User: My target, from a Nocardia DNA primase/polymerase bifunctional N-terminal domain-containing protein, is: MFESCHTPNEVADVYRRKFGLPVELFDRRAFIATGDTVGAVLMPPPLGLRVKKAFSDEVSVPIIRHFPRGGHWIFLASRRGRVRNRAITALMRHDGTVLSPRTRVWLPMTDAGIEWTWFSPPHPGAVLPTLPLVMHTALAVIDQDEMSSSPALKR
My starting 65-residue minibinder is: MKNFTDEEFEEKMDRFEKQLDEVEALRKKAEEKAEKDGLSEEEREEYKRMLKNGFKKLFDILKNN
Where do they meet?

Expert: The binder's two helices lie against the target's Arg80 to Arg86 stretch and its largely helical run from Pro132 to Arg155. Every structure and outcome here comes from computation, not measurement.

User: Is there any binding benefit from changing the binder's Glu17 to His?

Expert: None; it is a large predicted liability. Glu17, in the first helix, forms a salt bridge with target Arg84 and hydrogen bonds with Arg86 and His136. The mutant cannot be placed reliably, probably because this basic patch needs a negative partner.

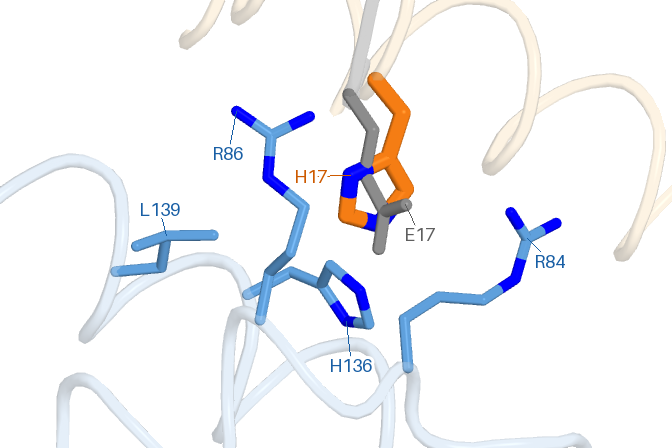
Glu17 to His, with the old side chain gray, the new one orange, and target Arg84, Arg86, His136 and Leu139 blue. Here and below, any dashes link polar atoms that lie close in one sampled model; the discussion ignores those that don't recur across predictions.

User: Is Phe16 to Asn worth synthesizing for tighter binding?

Expert: No, it is predicted to bind far worse. Phe16 rests against target His136, Leu139 and Ala140. Small, polar Asn presumably cannot cover that surface, and no dependable complex emerges.

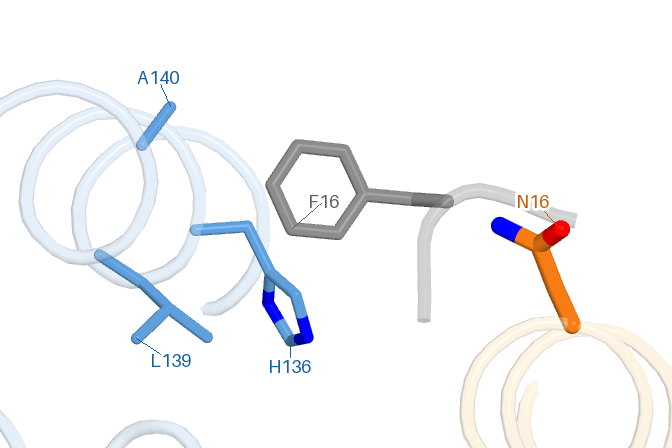
Phe16 to Asn, overlaid on the earlier pose beside target His136, Leu139 and Ala140.

User: Is Arg27 to Ala favourable?

Expert: It is predicted to be neutral. Ala keeps this first-helix position's contact with target Met147, suggesting the long, charged side chain is dispensable. Ties are not carried forward.

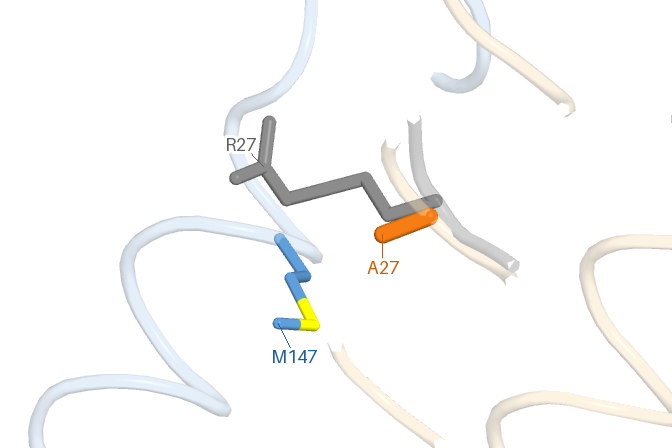
Arg27 to Ala beside target Met147.

User: Any benefit from Arg27 to Pro?

Expert: None; predicted binding falls sharply. The binder, previously touching target Met147 here, has no clear placement. Since Ala is tolerated, the likely cause is proline disrupting the helix.

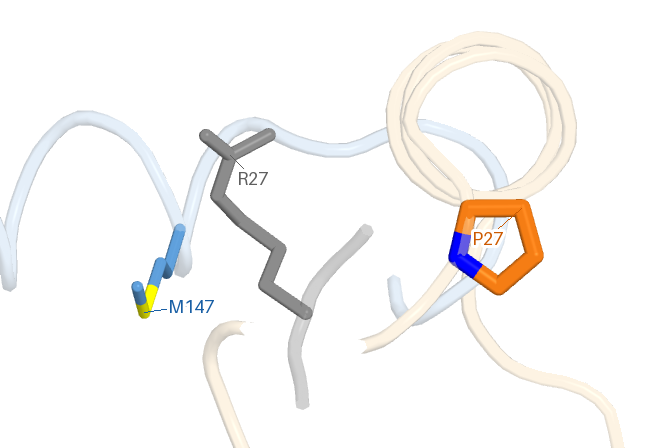
Arg27 to Pro, overlaid on the earlier pose beside target Met147.

User: Is the Phe55 to Leu mutant worth making?

Expert: Probably not; modelled binding looks unchanged. From the second helix, both side chains meet target Asp143, Gln144 and Met147, so a ring seems unnecessary.

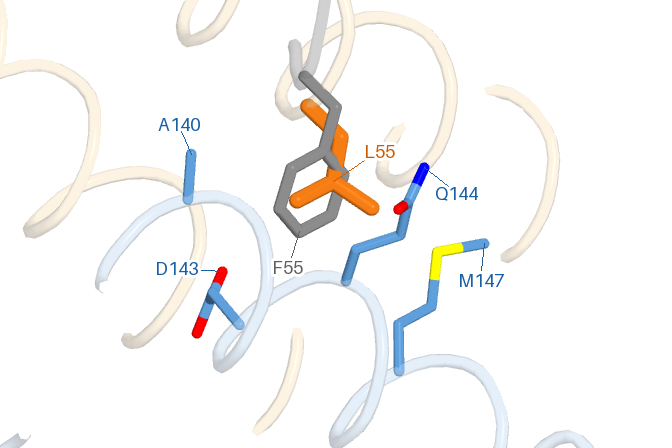
Phe55 to Leu beside target Asp143, Gln144 and Met147.

User: Are Leu20 to Asn, Val23 to Ile and Leu62 to Asp favourable together?

Expert: No, the prediction is strongly unfavourable, with no reliable complex. Leu20 contacts target Arg86, Leu139 and Asp143, Val23 grazes target Asp143, and Leu62 covers target Leu133, His136 and Thr137. Making both leucines polar plausibly costs hydrophobic packing, but no change is isolated.

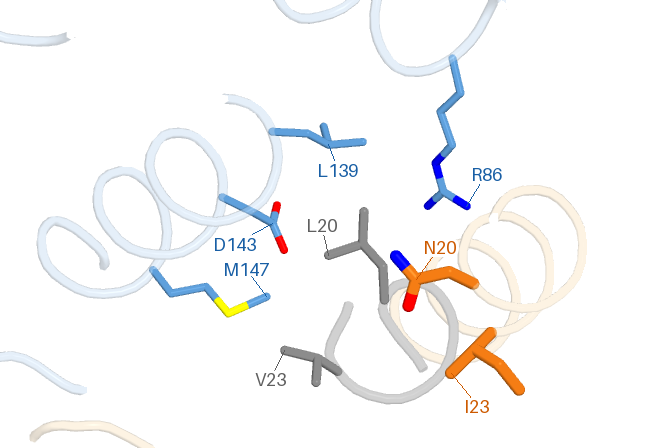
Leu20 to Asn and Val23 to Ile, overlaid on the earlier pose near target Arg86, Leu139 and Asp143.

User: Any benefit from Leu20 to Phe, Ala34 to Ile and Leu51 to Thr?

Expert: No predicted benefit, no harm. Each keeps its target partners: Arg86, Leu139 and Asp143 for position 20, Ala152 for 34, and Met147 for 51. Elsewhere, binder Glu24 loses its salt bridge while binder Arg44 gains a hydrogen bond.

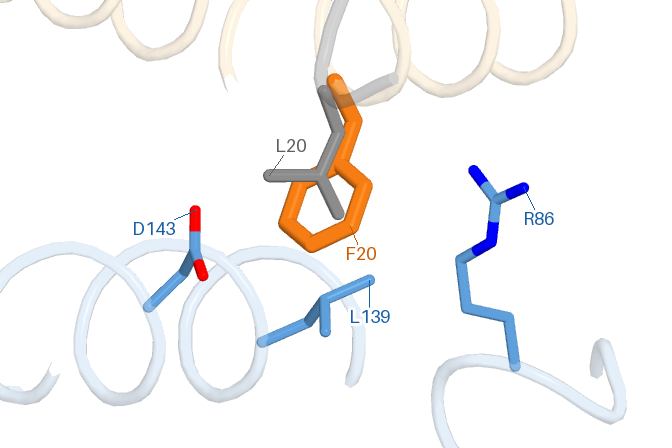
Leu20 to Phe beside target Arg86, Leu139 and Asp143.

User: Is Glu24 to Arg worth synthesizing?

Expert: Yes, likely worth it; predicted binding improves. In the first helix, Glu24 pairs with target Arg86 but sits near the negative Asp143. Arg reverses this, pairing with Asp143 while lying near Arg86, and binder Arg27 gains a hydrogen bond to target Glu146's backbone. The trade apparently pays, perhaps because binder Asp21 already serves Arg86. This becomes the best design so far.

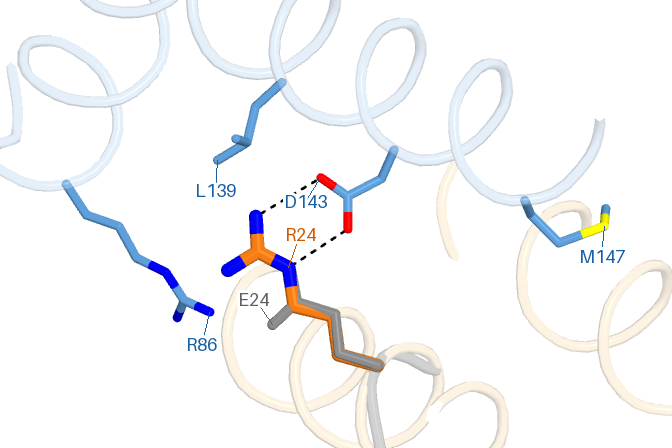
Glu24 to Arg beside target Arg86 and Asp143.

User: On that design, are Phe4 to Tyr, Phe16 to Tyr and Glu41 to Met favourable?

Expert: No, they are computed to be highly unfavourable, leaving the placement uncertain. Beforehand, Phe4's backbone bonds to target Arg80, Phe16 covers target His136, Leu139 and Ala140, and Glu41 pairs with target Arg155. A buried hydroxyl at 16 or the lost salt bridge could contribute, but the effects cannot be separated.

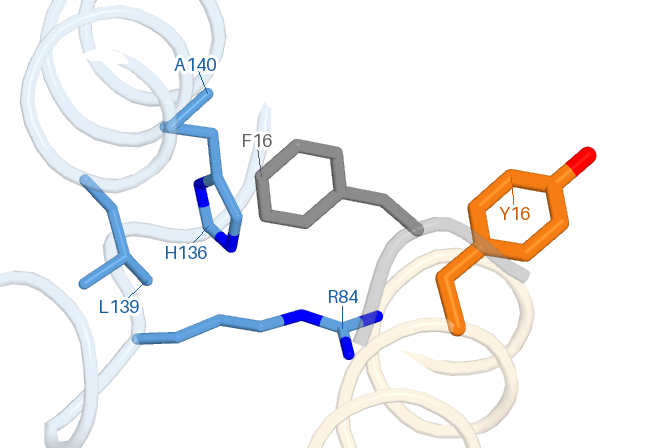
Phe16 to Tyr, overlaid on the earlier pose near target His136, Leu139 and Ala140.

User: Any benefit from Phe16 to Ser, Arg24 to Pro and Arg44 to Met?

Expert: None; they are a major predicted liability, giving no trustworthy complex. The changes remove Phe16's ring, Arg24's bridge to target Asp143, and the Arg44 side chain lying against target Arg155. Lost packing and a proline within a helix are both suspects.

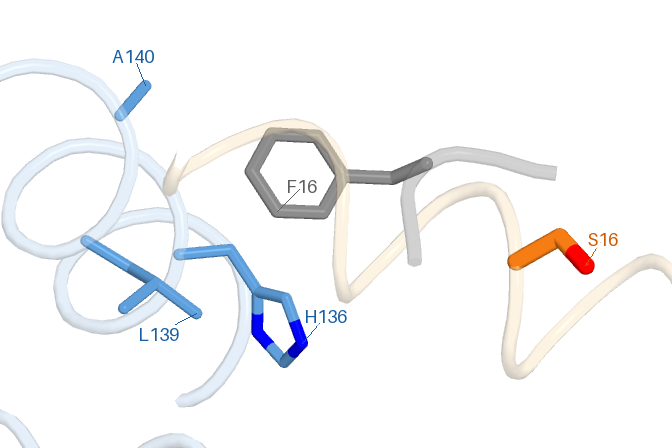
Phe16 to Ser, overlaid on the earlier pose near target His136, Leu139 and Ala140.

User: Is Met13 to Phe worth making?

Expert: Yes, tighter binding is predicted. Met13, in the first helix, touches target Arg84 and His136. Phe keeps both and also reaches Pro132 and Leu133, probably filling that nonpolar patch better. It joins Arg24 in the best design so far.

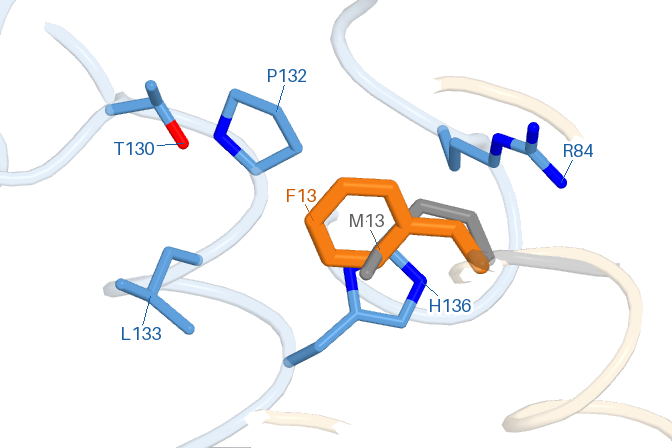
Met13 to Phe beside target Arg84, Pro132, Leu133 and His136.

User: Are Phe4 to Leu, Phe9 to Met and Glu17 to Asp favourable?

Expert: Yes, the prediction is favourable. Leu4, in the opening loop, keeps the backbone bond to target Arg80. Met9 retains target Arg80 and Gly81 but gives up Thr130 and Pro132. Asp17 loses the hydrogen bond to target His136 but forms salt bridges with both Arg84 and Arg86. That pairing may help, though no single change can take the credit. All three carry forward.

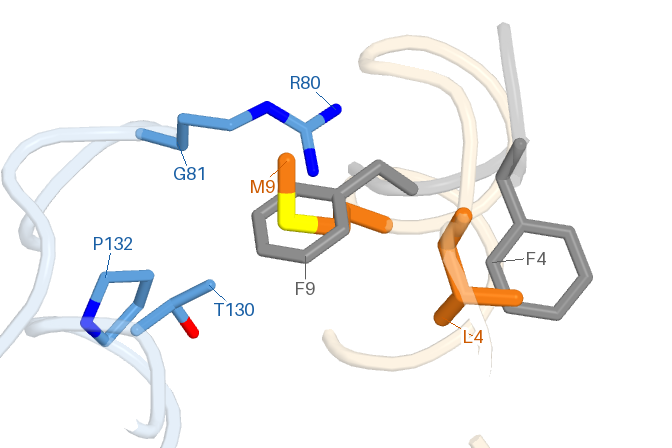
Phe9 to Met and Phe4 to Leu near target Arg80, Gly81, Thr130 and Pro132.

User: Any benefit from Glu10 to Asp?

Expert: Neither benefit nor harm is predicted. Both acids bridge from the first helix to target Arg82 and Arg84, so the shorter reach seems sufficient. Glu10 stays.

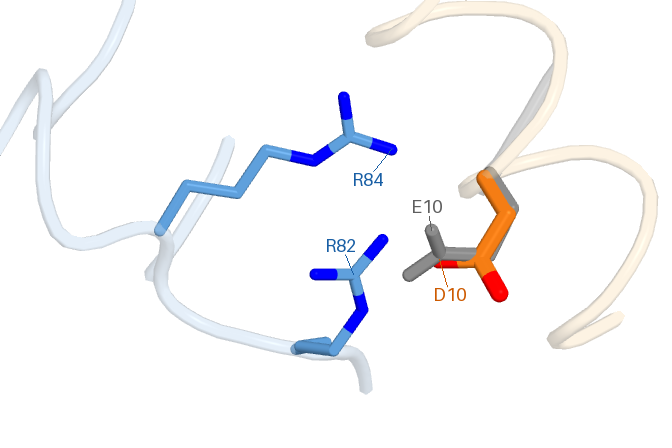
Glu10 to Asp beside target Arg82 and Arg84.

User: Is a mutant with Met9 to Tyr, Lys28 to Leu and Lys63 to Met worth synthesizing?

Expert: Probably not; expected binding is about the same. Tyr9 trades contact with target Arg80 for a hydrogen bond to Thr130, and position 28 has no consistent partner either way. Lys63 only brushes target Ala54, whereas Met lies against the target's Ala54, Phe55 and Thr137. The contacts do not explain the lack of gain.

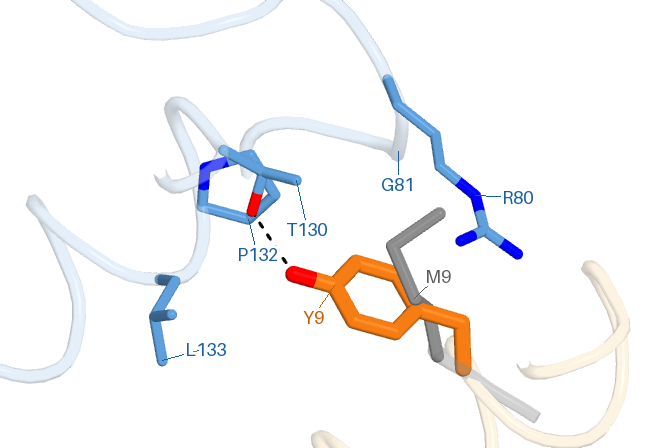
Met9 to Tyr near target Arg80, Gly81 and Thr130.

User: Is Phe13 to Tyr favourable?

Expert: It is neutral in the prediction. The ring still meets target Arg84, Pro132 and His136, while packing against Leu133 gives way to a hydrogen bond with its backbone. Either aromatic seems to fit, and Phe13 stays.

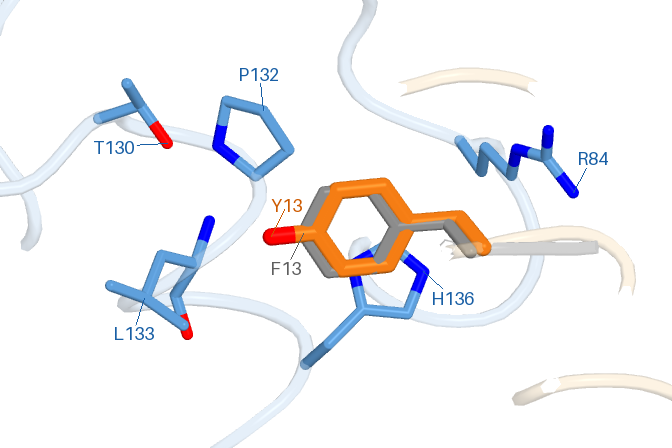
Phe13 to Tyr beside target Arg84, Pro132, Leu133 and His136.

User: Any benefit from Phe59 to Leu?

Expert: None; it is a severe predicted liability. Phe59, in the second helix, spans target Ala54, Ala140, Val141 and Gln144. Leu hardly reaches Ala140, and binder Leu58 loses its contact there too. This spot apparently needs the larger side chain.

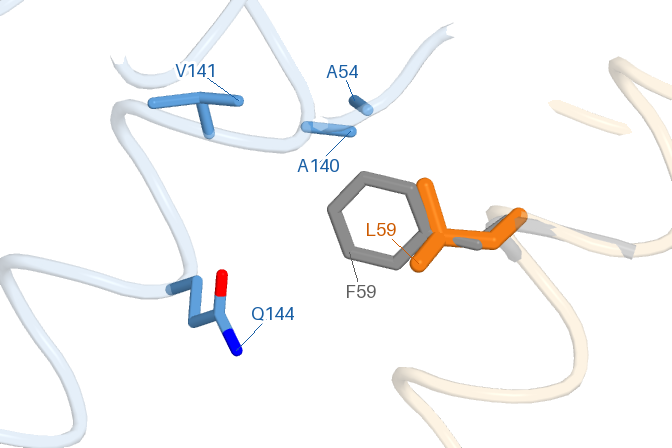
Phe59 to Leu near target Ala54, Ala140, Val141 and Gln144.

User: Is Arg27 to Lys worth making?

Expert: Probably not; computed binding looks unchanged. Lys keeps contact with target Met147 but loses the salt bridge to Glu146, suggesting that bridge adds little.

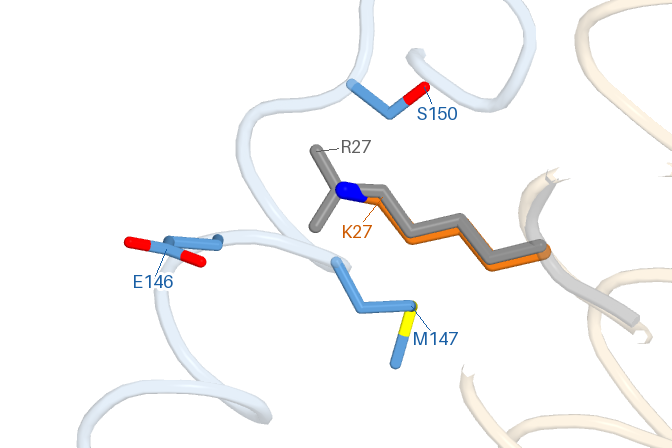
Arg27 to Lys beside target Glu146, Met147 and Ser150.

User: Which design is best overall?

Expert: The one combining Phe4 to Leu, Phe9 to Met, Met13 to Phe, Glu17 to Asp and Glu24 to Arg. It is predicted to bind far better than the start, with a confidently modelled interface.
Its sequence is: MKNLTDEEMEEKFDRFDKQLDEVRALRKKAEEKAEKDGLSEEEREEYKRMLKNGFKKLFDILKNN

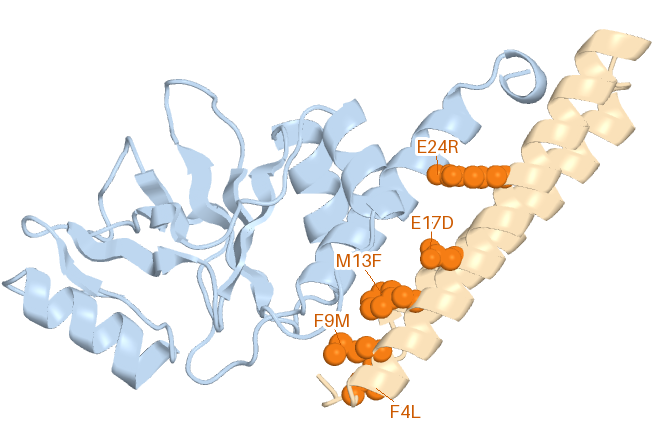
The whole final complex, with the target pale blue, the binder pale orange and side chains that differ from the start as orange spheres.

User: What does this target want from a binder?

Expert: The predictions favour acids facing the target's Arg80 to Arg86 stretch, supplied by binder positions 6, 10, 14, 17 and 21. Either acid serves at 10, and the best design has Asp at 17. At 24, opposite target Asp143, Arg is preferred to Glu.

They also favour a hydrophobic face along the target helix from Pro132 to Met147: an aromatic at binder position 13, Phe at 16 and 59, and probably nonpolar residues at 20 and 62. Position 55 accepts Leu, and 27 accepts Ala or Lys.

They argue against His at 17, Asn at 16, Leu at 59 and Pro at 27. Tyr or Ser at 16, Pro at 24, and polar residues at 20 and 62 are also suspect, though these appear only in combinations.